The target is an Hth domain-containing protein from Haloarcula.

Target sequence: MTEDRDSEGGRPREYDENDVLMALRDLDDGSGVRTGEVAERVGCSTRTALRRLSSLEEDGEVESVKVTERMKLWSVIGE

Starting binder sequence: DEEDESEEELVELIKAQFRKYRRIARAPLPRREARERYERIYEFDRRQARRFFREHGIPREDRREFERALRELYRNFDRSLERQ

Structure prediction before any mutation:
Amino acid sequence: MTEDRDSEGGRPREYDENDVLMALRDLDDGSGVRTGEVAERVGCSTRTALRRLSSLEEDGEVESVKVTERMKLWSVIGE
Amino acid sequence: DEEDESEEELVELIKAQFRKYRRIARAPLPRREARERYERIYEFDRRQARRFFREHGIPREDRREFERALRELYRNFDRSLERQ
Repeated sequence: MTEDRDSEGGRPREYDENDVLMALRDLDDGSGVRTGEVAERVGCSTRTALRRLSSLEEDGEVESVKVTERMKLWSVIGE
Repeated sequence: DEEDESEEELVELIKAQFRKYRRIARAPLPRREARERYERIYEFDRRQARRFFREHGIPREDRREFERALRELYRNFDRSLERQ
């Protein structure tokens, strides 16, 4: 008998950190990109985009500038 | 309403300045000259921003946030000069 935990395991991910990074790189013309713009390009929710961008920032791949309490602009770290 | 010259206008101002600072950072200038040019633009932009805030009655809290964002951009610019 199979020890599968749940029959719904292993659903493929639709949005990857690389997808988010590529979208940001494509959108960033040097002036910074809003989280919602990245989400729209990738086709995911703003919440998902924020989560991925934050992870990329922890990894040192992107940086952000806080413009207001609720708004950040993102850009790829150029090295 | 569209009249509220809202956060969208402030964001566009910051993006325009972001673009200017990035262009100076990429220019083939000696570090001392790049810094001098950046400081002149920074002072000029600050004066323009103060004038804009007075003319449009921007709340004091929003002015502080804008100035904080400009400082962060300056620090990022400064780091990129050191890195080169």

All structures and changes in binding described here are computed predictions, not measurements.

With F18H, A69R and L73Y, is the binder predicted to become less sticky than the starting design, our first reference? Binder F18 rests on target S31, G32 and L73, binder A69 grazes target V65, K66 and V67, and binder L73 meets target V65.

Yes, less sticky in the prediction, so the edits are dropped. No reliable pose emerges. More polar or bulky side chains may suit this largely nonpolar patch poorly.

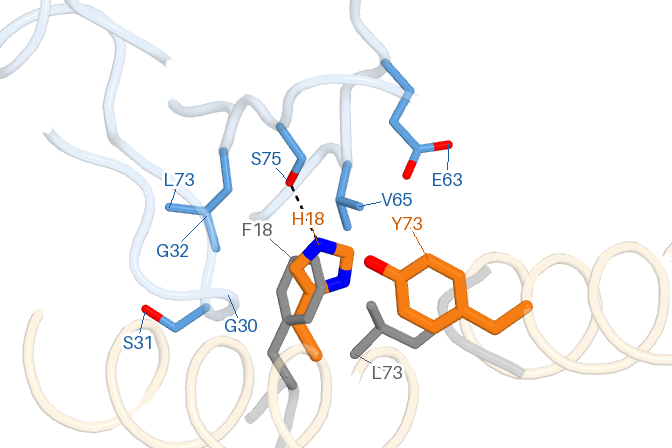
F18H and L73Y near target S31, G32, V65 and L73, with old side chains gray, new ones orange and target residues blue. Throughout, dashed lines are the polar contacts of just the one model drawn; some don't hold up in repeat predictions, and the text doesn't count them.

Do K15R, K20R and N76F bring about stronger predicted binding? Binder K15 lies against target S31 and L73, K20 has no lasting contact, and N76 touches target E63.

Yes, stronger binding is predicted, and this becomes the reference. R15 keeps target L73, hydrogen-bonds to the G32 backbone and forms a salt bridge with E37. Binder F76 still touches target E63, while R20 stays unengaged. Arginine's reach and extra hydrogen-bond donors plausibly help at 15, though no edit is isolated.

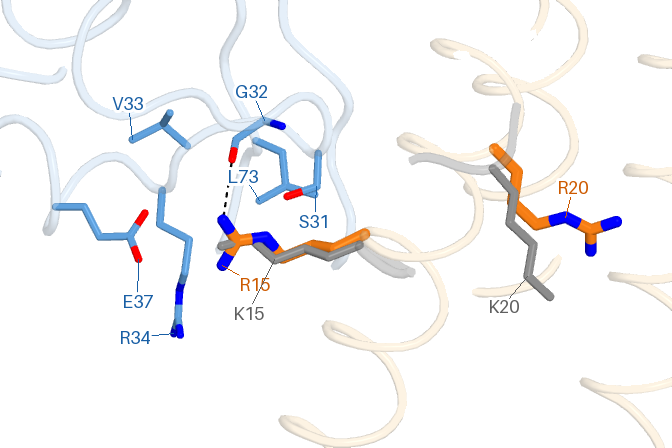
K15R and K20R, with target G32, E37 and L73.

What would you expect V11I, R15Q and R26Q to do to binding? Binder V11 touches target V67 and M71, R15 holds target G32, E37 and L73, and R26 hydrogen-bonds to the backbone of target E79.

Probably weaken it, so the reference stays. I11 touches target R34 and M71. Q15 loses the E37 salt bridge, and both Q26 and binder R22 let go of target E79. Removing positive charge beside these acidic residues is a likely cost.

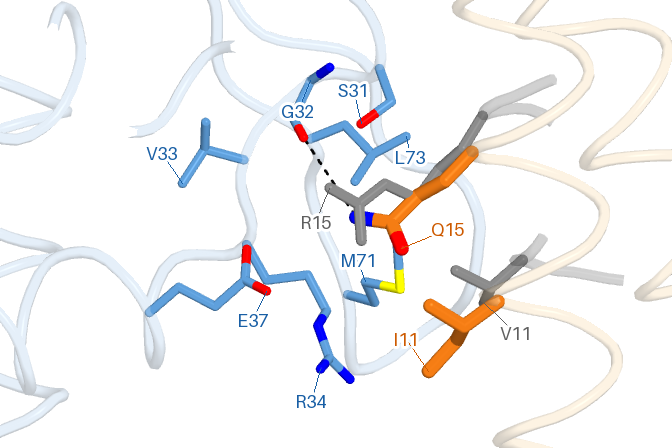
R15Q and V11I, with target G32, R34, E37 and M71.

For predicted binding, is the design with E7R and I14F an upgrade or a downgrade? Binder E7 touches and hydrogen-bonds to target T68, and I14 sits against target V67.

A large downgrade, and it is set aside. The model cannot place the binder with confidence, leaving no contacts to explain why.

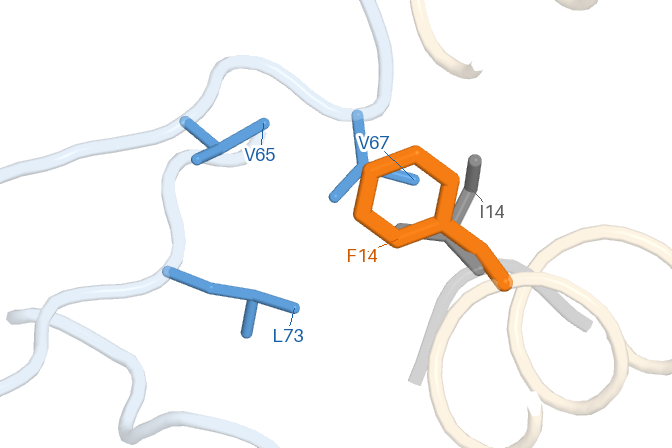
I14F beside target V65, V67 and L73.

Is the design with V11I, L73I and F76H predicted to be a stronger binder? Binder V11 touches target V67 and M71, binder L73 skims target V65, and F76 leans on target E63.

No, it is predicted to be weaker and is not kept. H76 hydrogen-bonds to target E63 and touches V65, I73 still skims V65, and I11 retains only M71. The links from binder E8 to target R34 and binder R22 to target E79 disappear, perhaps outweighing the new bond.

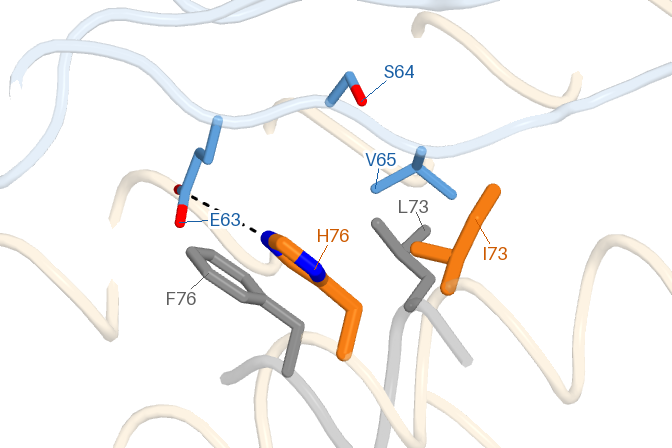
F76H and L73I beside target E63, S64 and V65.

Do I14T, F18Y and A69S make the binder less sticky in the model? Binder I14 meets target V67, F18 covers target G30, S31 and V65, and A69 brushes target V65 through V67.

Yes, far less sticky in the model, and the reference holds. No dependable pose is found. Each edit adds a hydroxyl, and together they may make this face too polar for the target's valines.

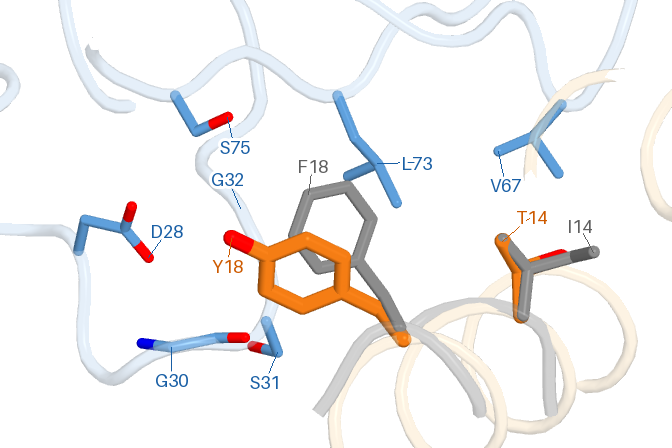
F18Y and I14T overlaid on the earlier design's pose, near target S31, V67, L73 and S75.

Are R19K and E72R expected to bring stronger binding? Binder R19 forms a salt bridge with target D29, touches G30 and S31, and hydrogen-bonds to S31. Binder E72 has no regular partner.

Yes, stronger binding is expected, and both carry forward. K19 still touches target G30 and S31 but loses the polar links, while R72 gains a salt bridge with target E69. Replacing an acid with a base near that glutamate may account for the gain.

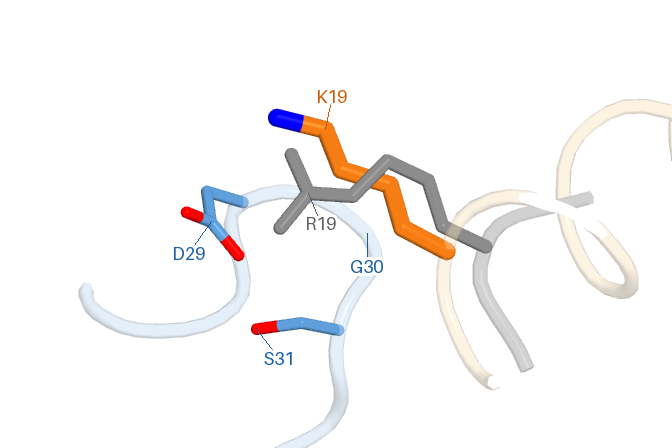
R19K beside target D29, G30 and S31.

What would you expect from I14F and F18Y together? Binder I14 touches target V67, and F18 lies across target S31, G32, V65 and L73.

Probably much weaker binding, so the reference is unchanged. F14 adds target L73 and Y18 hydrogen-bonds to target S75, but binder E7 loses its salt bridge with target R70 and binder R22 its bond to target E79. The larger side chains may shift the first helix at the expense of contacts farther along it.

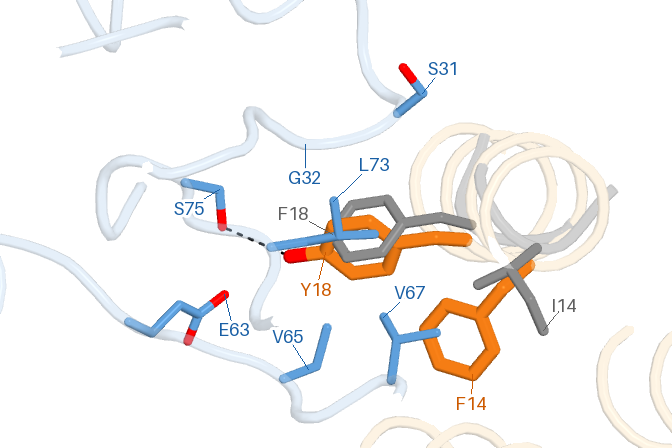
F18Y and I14F, with target V65, V67, L73 and S75.

Is the design with F18Y and R22Q a predicted upgrade or downgrade? Binder F18 covers the same patch, while R22 makes a salt bridge with target D28 and a hydrogen bond to the E79 backbone.

A downgrade, and it is dropped. Y18 and Q22 both hydrogen-bond to target S75 and touch G30. Binder R26 takes over target D28 and I14 reaches target M71, but binder E8 loses target R34. Neutral glutamine may be a poor substitute beside this acidic loop.

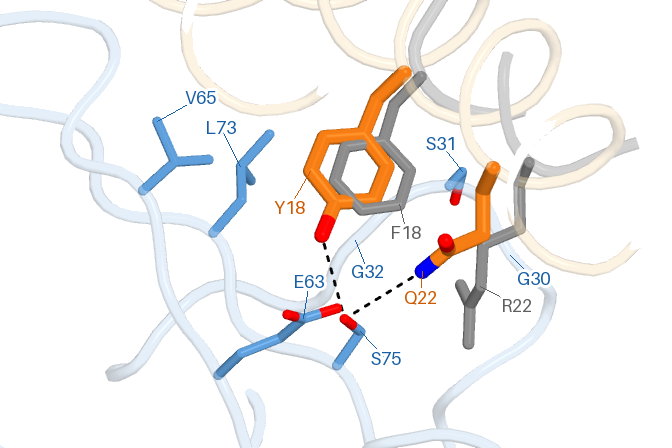
F18Y and R22Q, with target G30, S31, V65 and S75.

Do E7W, K19S and A69E give a stronger binder in the prediction? Binder E7 has a salt bridge with target R70, K19 touches target G30 and S31, and A69 sits against target V67.

No, a far weaker one is predicted, and none is retained. The pose is too uncertain to read. Losing a salt bridge, shortening residue 19 and putting charge against a valine could each contribute.

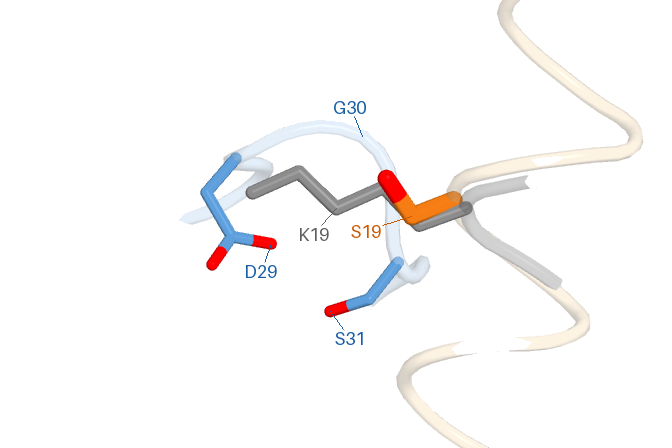
K19S overlaid on the earlier design's pose, beside target D29, G30 and S31.

With F18Y and A25R, is the binder predicted to become less sticky? Binder F18 rests on target S31, G32, V65 and L73, while A25 has no consistent contact.

No, about equally sticky in the prediction, so the reference stays. Y18 bonds to target S75, R25 forms a salt bridge with target E63, and binder R72 bonds to the target V67 backbone. Binder E8 loses target R34 and R15 loses target L73, so gains and losses may cancel.

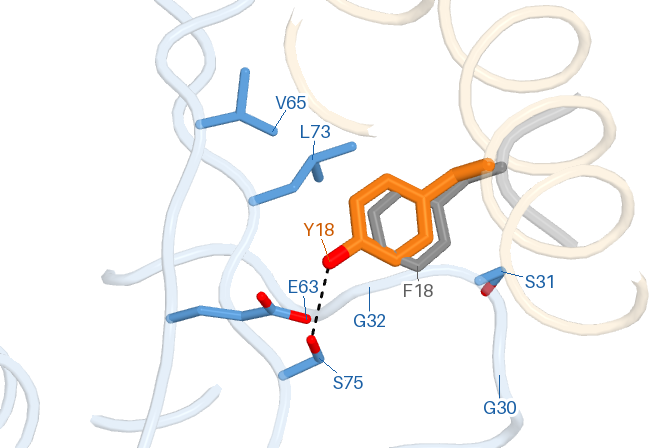
F18Y among target S31, G32, V65, L73 and S75.

Do V11I and A25R bring about stronger computed binding? Binder V11 touches target M71, and A25 again has no partner.

Yes, computed binding is stronger, making this the reference. I11 touches target R34 as well as M71, R25 pairs with target E63, and binder R72 bonds to the target V67 backbone. The new bridge probably helps because this time E8's bridge survives. V11I also appears in two losing designs, so its own value is unclear.

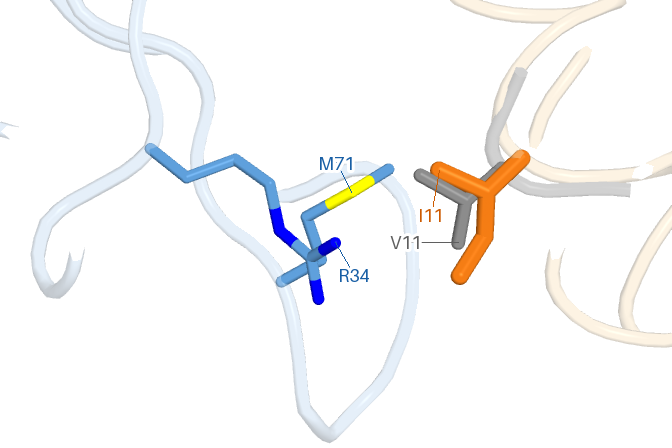
V11I beside target R34 and M71.

What would you expect E8D and R25Q to do? Binder E8 forms a salt bridge with target R34, and R25 forms one with target E63.

Probably weaken binding greatly, so both are rejected. Neither new residue holds a contact, presumably because aspartate is too short and glutamine lacks the charge. Binder K19 also loses target D29, and R22 loses target D28 and G30, despite gaining S75.

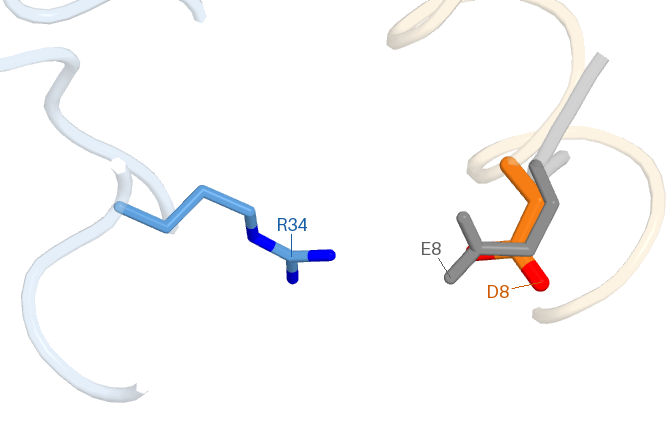
E8D beside target R34.

Is the design with E7R, I14F and F18Y a predicted upgrade or downgrade? Binder E7 now only grazes target R70, I14 meets target V67, and F18 covers target S31, G32, V65 and L73.

An upgrade, and it becomes the reference. F14 spans target V65, V67 and L73, Y18 adds hydrogen bonds to target E63 and S75, and R7 just brushes target T68. Binder R22 gains target S75 and R72 shifts to target K66, though R15 loses target E37. The same aromatic pair fared badly earlier, so its fit may depend on R7 or on the I11 and R25 acquired since.

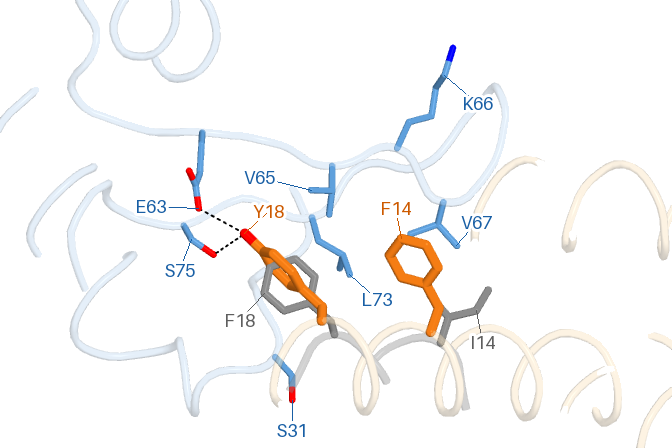
F18Y and I14F, with target E63, V65, V67, L73 and S75.

Is the design with R22V and F76Y expected to be a stronger binder? Binder R22 has a salt bridge with target D28 and hydrogen bonds to S75 and the G30 and E79 backbones. Binder F76 lies against target E63 and V65.

No, it is expected to be far weaker and is discarded. No trustworthy pose appears. Valine's side chain cannot make arginine's polar links, a likely cause, though F76Y may share the blame.

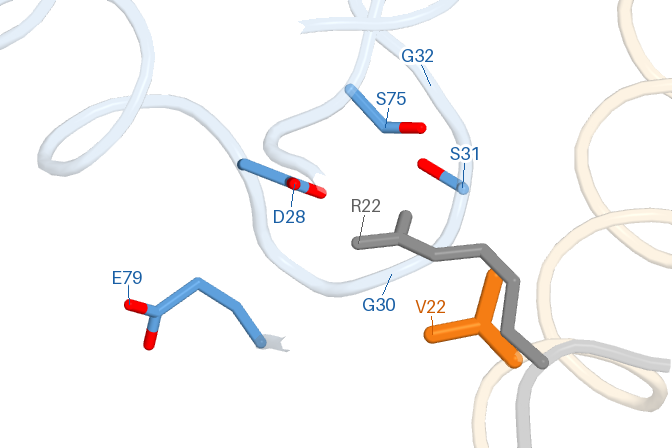
R22V near target D28, G30, S75 and E79.

Do E12A, R22Q and D78L leave the binder less sticky in the model? Binder E12 and D78 have no stable target contacts, while R22 ties together target D28, G30, S75 and E79.

Yes, much less sticky in the model, so the reference stands. Q22 keeps only target S75, and A12 and L78 remain unengaged. Binder R15 regains target E37 but sits near the like-charged R34. Losing R22's network is the likeliest explanation.

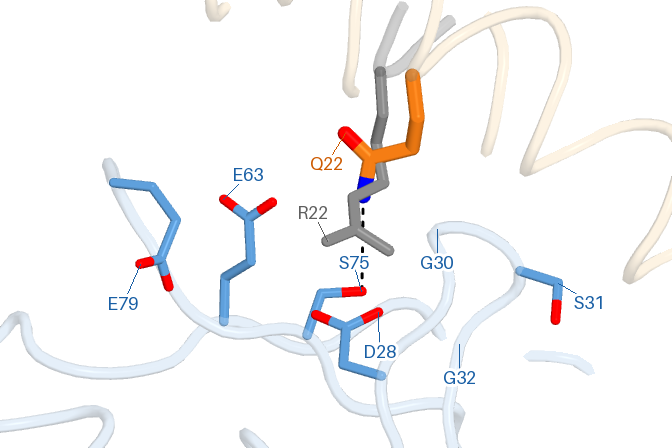
R22Q near target D28, G30, S75 and E79.

The best design overall carries E7R, V11I, I14F, K15R, F18Y, R19K, K20R, A25R, E72R and N76F. It is predicted to bind far better than the start, with a confidently modelled interface.

Final binder sequence: DEEDESREELIELFRAQYKRYRRIRRAPLPRREARERYERIYEFDRRQARRFFREHGIPREDRREFERALRRLYRFFDRSLERQ

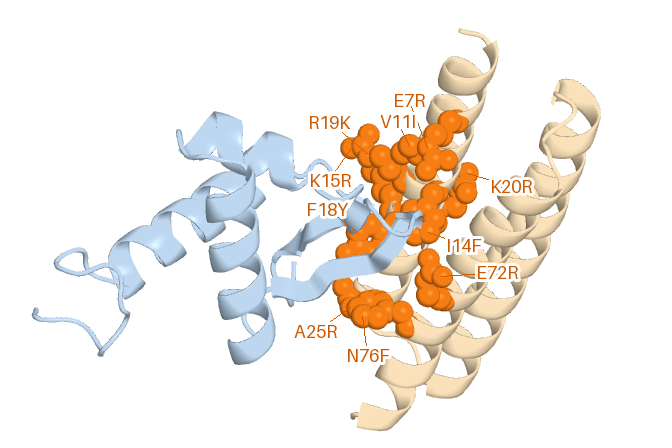
The final complex, with the target pale blue, the binder pale orange and side chains that differ from the start as orange spheres.

So what does this target want from a binder? The predictions favor a first helix that covers the nonpolar strand residues of the target: I11 on target M71, F14 across target V65, V67 and L73, and Y18 beside it, bonding to target E63 and S75. That aromatic pair wins only alongside binder R7, I11 and R25.

Around this core, the predictions favor long, charged side chains: binder E8 for target R34, R15 and K19 along the target's D29 to G32 loop, R22 for target D28 and nearby backbone, R25 for target E63, and R26 for the backbone of target E79. On the third helix, they favor small A69 and nonpolar L73 and F76 against target V67 and V65, with R72 near target K66.

Designs that shorten binder E8, remove the charge at 15, 22, 25 or 26, or put polar side chains at 14 or 69 all fare worse in the predictions. Those edits always come with others, so each warning is an inference.